Substitutions in a nanobody against a SKI/SNO/DAC domain-containing protein

The target was a SKI/SNO/DAC domain-containing protein from Bilateria.

Target sequence: MQAPIMHPSASSSNHVQLIEYRGAQVAAFNVEGRGALICLPQAFELFLKHFVGGLHTVYTKLKRLEIQPVVCNVEQVRILRGLGAIQPGVNRCKLIAPREFDILYADCTTSR

Starting nanobody, numbered sequentially along the chain: QWQLVESGGGLVQAGGSLRLSCTASGFTISPLVMGWYRQTAGNEREWVAFIGQGDIIVYADSVEGRFTISRDNAKNTVYLQMNSLKPEDTAVYYCAASNLNSGTRSVFQYWGQGTPVTVSS

The predicted pose of the binder on its target:
């Protein structure tokens, strides 16, 4: 059975980019239908760690905000770990759109 | 005191090659993410290549297939072999060493002074 019109490998890229976001270079991957999505653990460490206790709280807030982050595939995790965007022991990582992270950020910084 | 020193830049004709070197002193590069950026006048720095922990090497689309990043931990040195050079590769090339886990604003914390590369047509 063939994939739809677009090939998964052509549209689902393990090609990492560093994009400018909130004054920092943040690792991102293109995800079909979603655009460039940033590494959520990296963005948390850069922008949210002083406002919330940990990624558990982030995921709880995302569920309440009805935001569904994208789970990285194994190769994306390897790339992010090798670049130091996530800690050496991390085997799972999620991606989030910059717009969605903005919503999360506002929730974390205005609902205190 | 730490520093990163780039060398190997210069003037070269299109289609030519250059090898850039970046030697670290005051710290060991082996546990770090090392990379190259480049910058043209009036523009933001753009990343070129990274060499991370393990076997991770990543290239920008514009240089993949033409440039090769490598490191020699015994010499505490990172290299950028630049082949099939084009005029649009003209820039100041910067070496960088990353400590992503300690920074709040930047992927790279340590920068060299830059080495200029000019590719003439």

All structures and binding effects described here were predicted by computation, and none was measured.

The first mutant carried glutamine in place of Gly52, in the nanobody's CDR2, and was computed to be unfavorable against the starting design, which remained the reference. The glycine had just grazed the target's Gly82, and with glutamine the binder could not be placed with confidence. There may have been too little room for a long side chain.

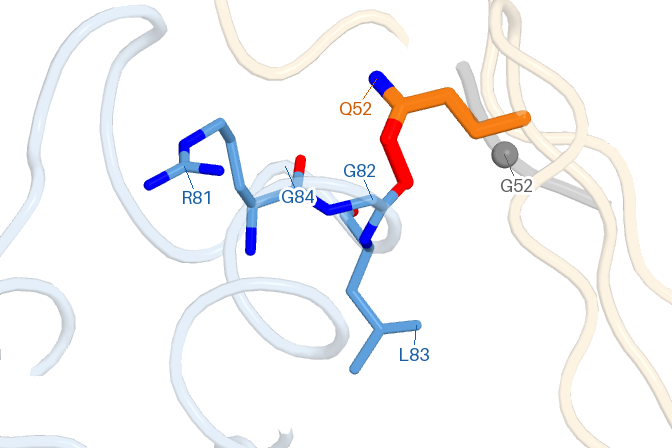
Glutamine (orange) in place of the binder's Gly52 (gray), with target residues Arg81, Gly82, Leu83 and Gly84 in blue. Each close-up shows one of several predicted models, with close polar atoms joined by dashes; some don't hold up in repeat predictions, and the text doesn't count them.

Leucine in place of Ile56, also in CDR2, was computed to be unfavorable. The isoleucine had rested against Arg78, Ile79 and Gly82 on a target helix, whereas the mutant gave no reliable model of the complex. Leucine and isoleucine are isomers, so the position of the branch probably mattered more than size or hydrophobicity.

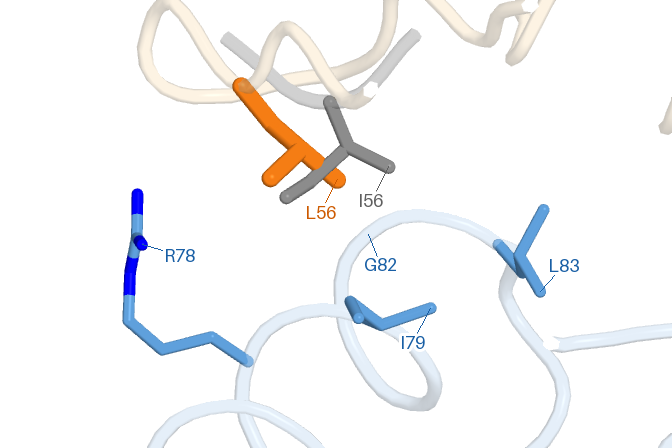
Leucine in place of the binder's Ile56, with target residues Arg78, Ile79, Gly82 and Leu83.

In CDR3, histidine in place of Asn101 was computed to be about neutral and was not kept. Asparagine had brushed Gly84 and Gln87 in a target loop. Histidine found no lasting contact, and the binder shifted on the target. Apparently the asparagine had contributed little that could be lost.

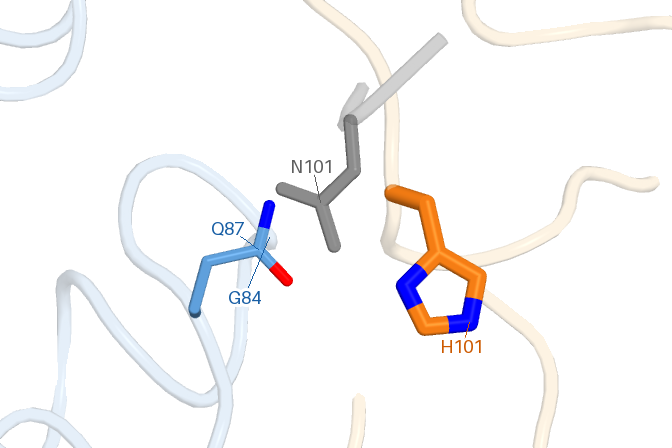
Histidine in place of the binder's Asn101, with target residues Gly84 and Gln87.

With glutamine in place of Asn101, predicted binding was essentially unchanged, and the reference stood. Glutamine carries the same amide one carbon farther from the backbone, but the added reach did not turn asparagine's faint contacts with the target's Gly84 and Gln87 into steady ones.

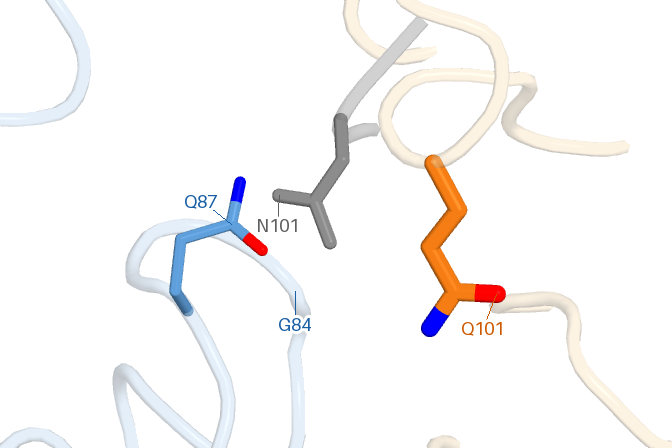
Glutamine in place of the binder's Asn101, with target residues Gly84 and Gln87.

The mutant with tryptophan in place of Ile56 was computed to be unfavorable. Isoleucine's fit against the target's Arg78, Ile79 and Gly82 gave way to an uncertain arrangement of the two proteins. The broad, rigid indole was plausibly too bulky for that face of the helix.

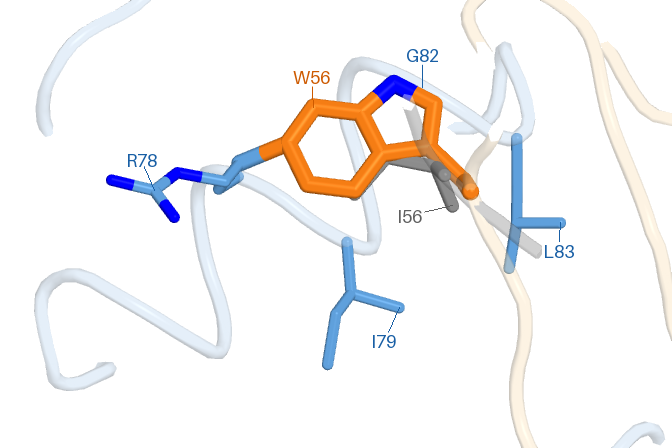
Tryptophan in place of the binder's Ile56, with target residues Arg78, Ile79, Gly82 and Leu83.

Tyrosine in place of Val58, farther along CDR2, had an unfavorable computed effect. The valine had made a hydrophobic contact with the target's Val16. A large ring may not have fitted there, although the mutant's placement was too doubtful to say what the tyrosine touched.

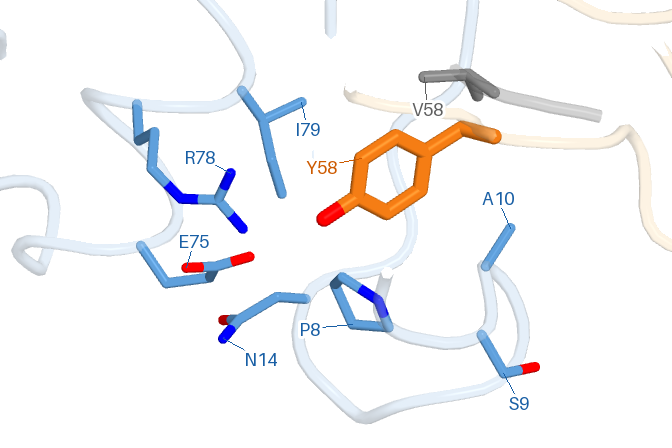
Tyrosine in place of the binder's Val58, with target residues including Asn14, Glu75, Arg78 and Ile79.

Putting tyrosine in place of Ile56 was computed to be unfavorable, leaving the starting design as the reference. No dependable binding geometry replaced isoleucine's contacts with the target helix. Together with leucine and tryptophan, this suggested a need for a compact side chain branched near the backbone.

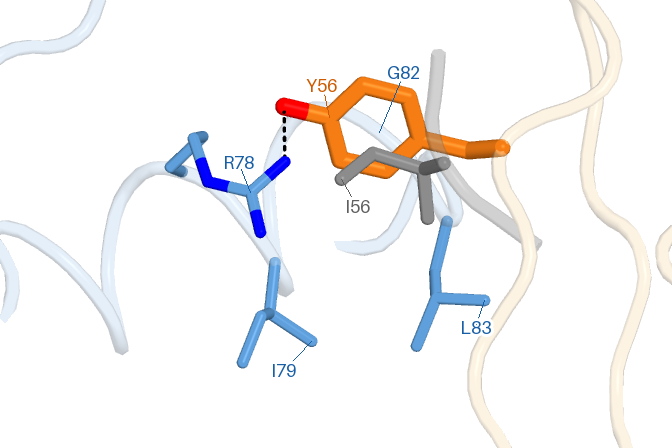
Tyrosine in place of the binder's Ile56, with target residues Arg78, Ile79, Gly82 and Leu83.

Leucine in place of Phe50, in CDR2, was computed to be favorable, and this mutant became the reference. Phenylalanine had lain against both Leu18 on a target strand and Leu83 on the target helix, while leucine kept only the Leu18 contact. The contacts alone did not explain the gain. A smaller, more flexible hydrophobic side chain may have let the surrounding surfaces settle together.

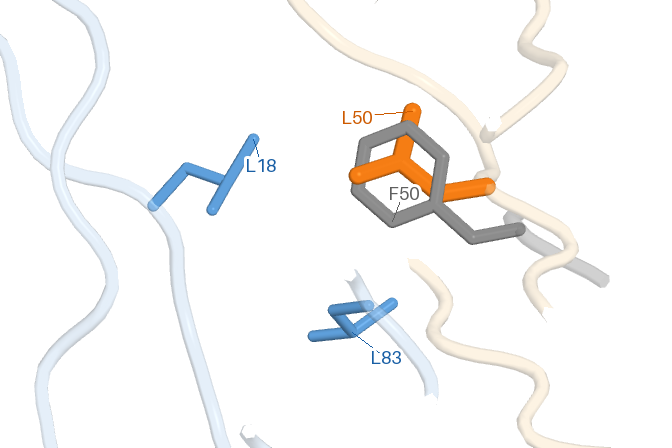
Leucine in place of the binder's Phe50, with target residues Leu18 and Leu83.

On that background, leucine in place of Asn101 gave a favorable computed result and was carried forward with Leu50. Asparagine had only skimmed the target's Gln87. Leucine nestled between the target's helical Gln42 and Glu45 and its loop residues Ala85, Ile86 and Gln87, while the binder's Leu100 gained contact with Ala85. Glutamine and glutamate have nonpolar stems beneath their polar tips, so with alanine and isoleucine they probably offered a good surface for a hydrocarbon side chain.

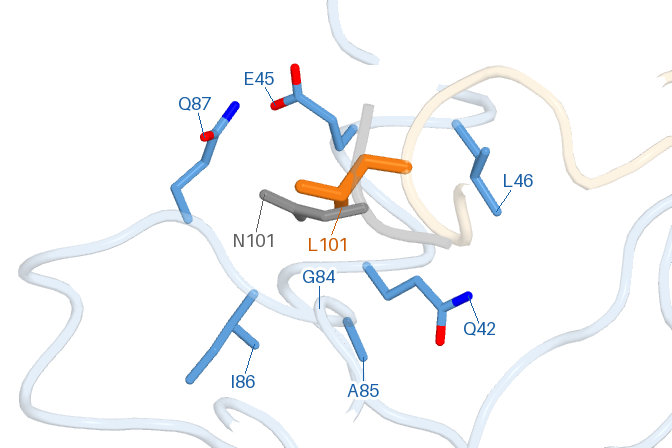
Leucine in place of the binder's Asn101, with target residues including Gln42, Glu45, Ala85, Ile86 and Gln87.

Valine in place of Leu101 was computed to be unfavorable, so leucine stayed. Where leucine had bridged the target's helix and loop, valine made no persistent contact. The binder moved, bringing its Ile56 against the target's Arg78. Valine is hydrophobic too, but one carbon shorter, and it seemed to lack the necessary reach.

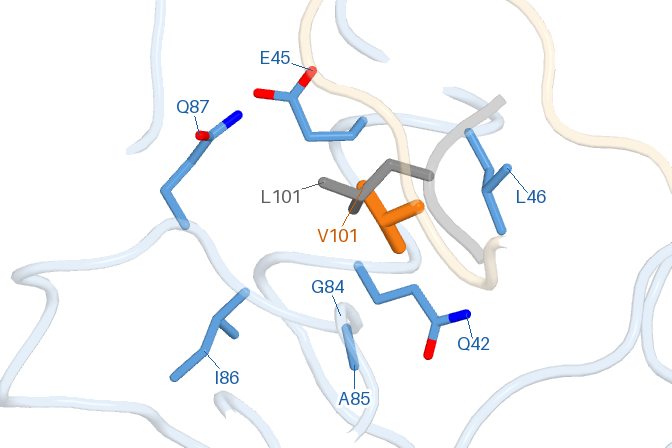
Valine in place of the binder's Leu101, with target residues including Gln42, Glu45, Ala85, Ile86 and Gln87.

In CDR2, threonine in place of Ile57 was computed to be favorable and joined Leu50 and Leu101 in the reference. Isoleucine had not engaged the target consistently, and threonine only grazed its Val16. The binder's neighboring Val58, however, gained contacts with Gln17 and Leu18 on the target strand. The benefit may therefore have been indirect, with a polar residue helping this stretch of CDR2 sit closer.

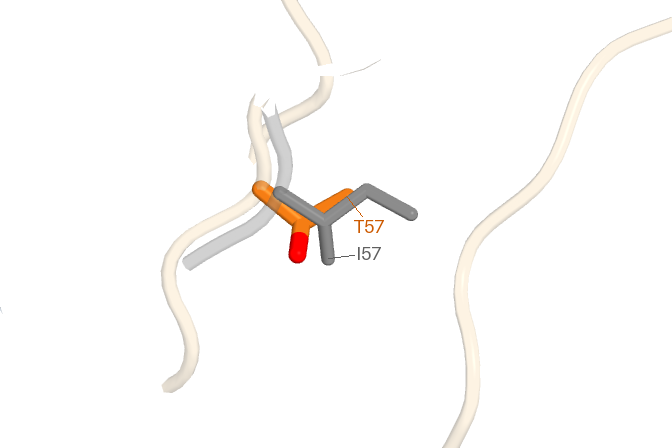
Threonine in place of the binder's Ile57, with no target residue near enough to be drawn.

Lysine in place of Thr57 was computed to be roughly neutral, and threonine was retained. Both made only glancing contact with the target's Val16. That a long, charged residue did about as well as a small, polar one suggested a side chain facing mostly solvent.

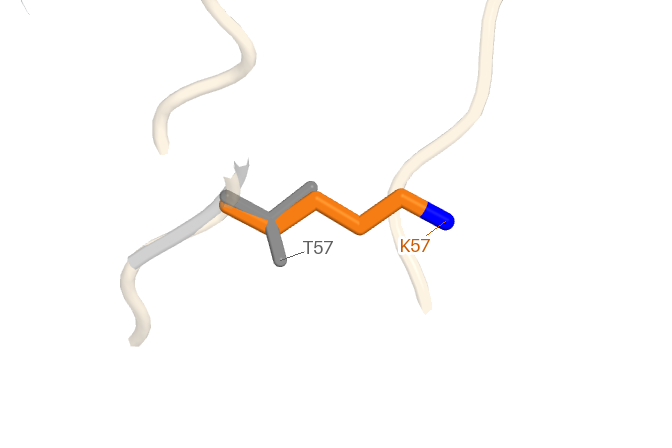
Lysine in place of the binder's Thr57, with no target residue close enough to show.

For tyrosine in place of Leu100, in CDR3, the computed outcome was unfavorable. Leucine had contacted the target's Leu18, Leu83 and Ala85, with a backbone hydrogen bond to Gln42, whereas tyrosine leaned only on Gln87. The binder's Leu101 also changed partners on the target, gaining contact with Leu83 and backbone hydrogen bonds to Gln42 and Gly84, but losing its packing against Gln42, Glu45 and Ile86. The new bonds apparently did not repay the lost packing, and Leu100 was kept.

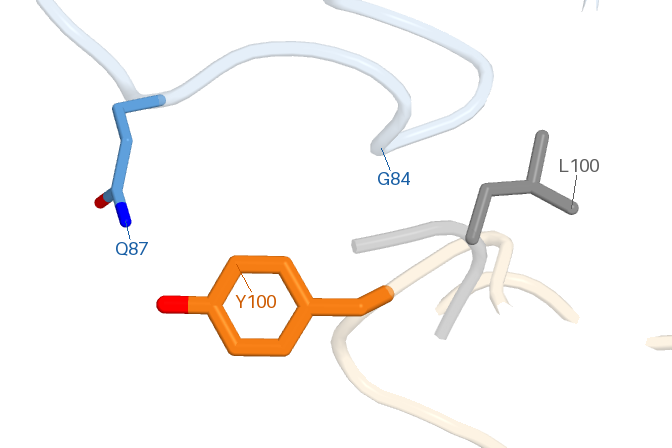
Tyrosine in place of the binder's Leu100, with the old binder laid onto the new pose and target residues Gly84 and Gln87 shown.

Restoring phenylalanine in place of Leu50 was computed to be unfavorable. Either side chain reached the target's Leu18, but with phenylalanine the binder's Leu101 lost contact with the target's Ile86. Leucine, which stayed, had now been preferred in two backgrounds, perhaps because the ring's bulk disturbed the fit elsewhere.

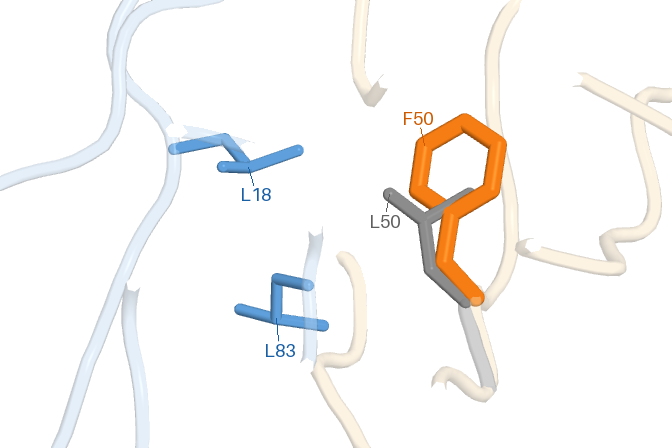
Phenylalanine in place of the binder's Leu50, with target residues Leu18 and Leu83.

Leucine in place of Thr57 was computed to be strongly unfavorable. The light touch on the target's Val16 disappeared, and the binder's Val58 came away from the target's Gln17 and Leu18. Isoleucine and leucine had thus both fared worse than threonine, while lysine had matched it, which pointed to polarity as the useful property here.

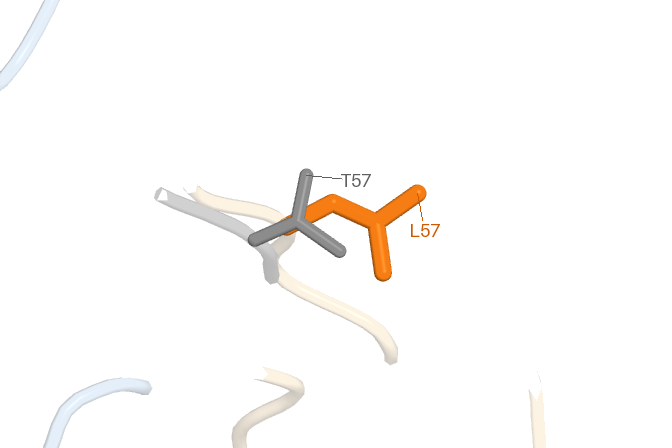
Leucine in place of the binder's Thr57, with no target residue near enough to appear.

The mutant with isoleucine in place of Leu100 was computed to be highly unfavorable. Leucine's contacts with the target's Leu18, Leu83 and Ala85 and its backbone hydrogen bond to Gln42 dwindled to a brush with Gly84. The binder shifted, and its Leu101 parted from the target's Glu45, Ile86 and Gln87. A branch next to the backbone may have kept both CDR3 residues from seating properly.

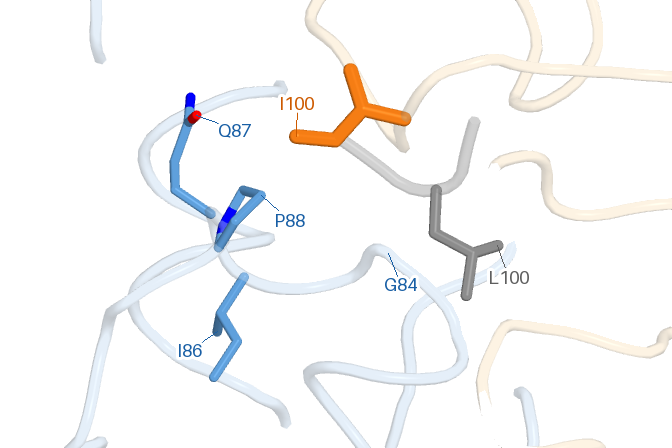
Isoleucine in place of the binder's Leu100, with the old binder laid onto the new pose and target residues Gly84, Ile86, Gln87 and Pro88 shown.

Phenylalanine in place of Ile56 had a large unfavorable computed effect. In the reference, isoleucine met the target's Ile79, Gly82 and Leu83, while the ring met Arg78, Ile79 and Gly82 from a shifted position. The binder's Leu101 gained contact with the target's Gly84, but along the target strand, framework residue Trp47 lost Leu18 and the binder's Val58 lost Gln17 and Leu18. Fitting a ring against the helix seemed to lever the nanobody off the strand.

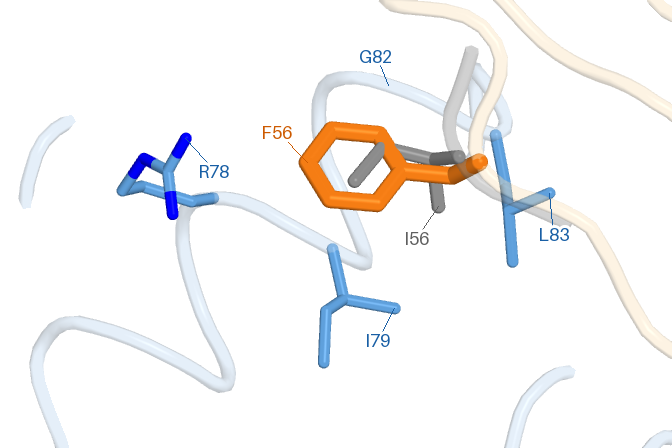
Phenylalanine in place of the binder's Ile56, with target residues Arg78, Ile79, Gly82 and Leu83.

Tyrosine in place of Leu101 was computed to be very unfavorable. It kept leucine's contacts with the target's Glu45, Ala85, Ile86 and Gln87 but not Gln42, and the binder's Leu100 lost Ala85. These modest changes did not fully explain so large a penalty, though the ring may have crowded the site.

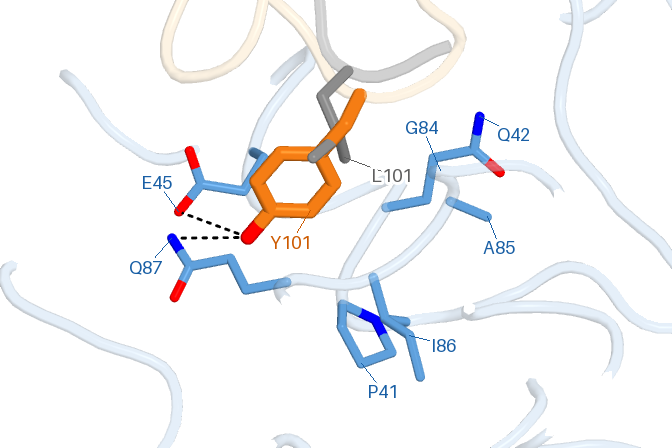
Tyrosine in place of the binder's Leu101, with target residues including Gln42, Glu45, Ala85, Ile86 and Gln87.

With tryptophan in place of Leu100, the computed result was strongly unfavorable. Tryptophan rested only on the target's Gly84, giving up leucine's hydrophobic contacts and backbone hydrogen bond. As the binder moved, its Leu101 lost the target's Glu45, Ile86 and Gln87. Every substitution at position 100 had disturbed this neighbor, suggesting that the two leucines worked as a unit.

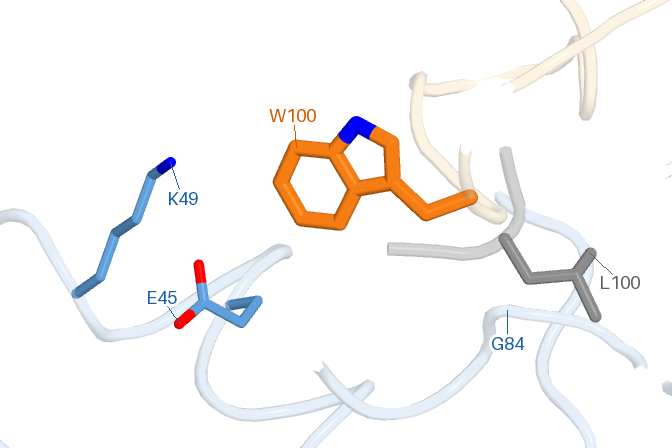
Tryptophan in place of the binder's Leu100, with the old binder laid onto the new pose and target residues Glu45, Lys49 and Gly84 shown.

The best design overall carried leucine in place of Phe50, threonine in place of Ile57 and leucine in place of Asn101. It was computed to be far more favorable than the start, and its interface was predicted with confidence.

Final sequence: QWQLVESGGGLVQAGGSLRLSCTASGFTISPLVMGWYRQTAGNEREWVALIGQGDITVYADSVEGRFTISRDNAKNTVYLQMNSLKPEDTAVYYCAASNLLSGTRSVFQYWGQGTPVTVSS

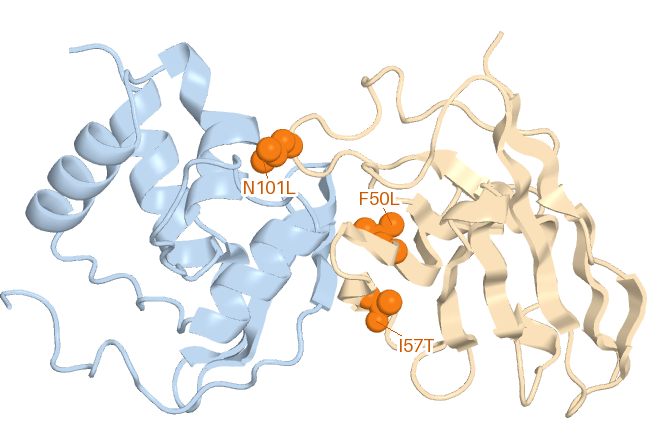
The whole final complex, with the target pale blue, the binder pale orange and the side chains that differ from the start as orange spheres.

Against this target, the predictions favored a largely hydrophobic interface built from aliphatic side chains of particular shapes. In CDR3, Leu100 covered the target's Leu18, Leu83 and Ala85, and Leu101 spanned from the target's Gln42 and Glu45 to its Ala85 to Gln87 loop. In CDR2, Ile56 fitted the target helix around Gly82, Leu50 met the target's Leu18, and Val58 lay along its Val16 to Leu18 and against Leu83, apparently helped by a polar threonine or lysine at binder position 57.

Other modelled contacts were never varied, so their weight remained unknown. The binder's Val33 touched the target's Leu83, and its Trp47 touched the target's Leu18 and Gln25. Hydrogen bonds joined the backbones of binder Gln53 and target Gly82, and linked binder Glu64 to target His15.

On the binder, the predictions argued against the aromatic rings tried at positions 50, 56, 58, 100 and 101, against glutamine in place of Gly52, and against leucine or isoleucine at 57. They also disfavored treating aliphatic residues as interchangeable: position 56 preferred isoleucine to leucine, position 100 preferred leucine to isoleucine, and position 101 preferred leucine to the shorter valine.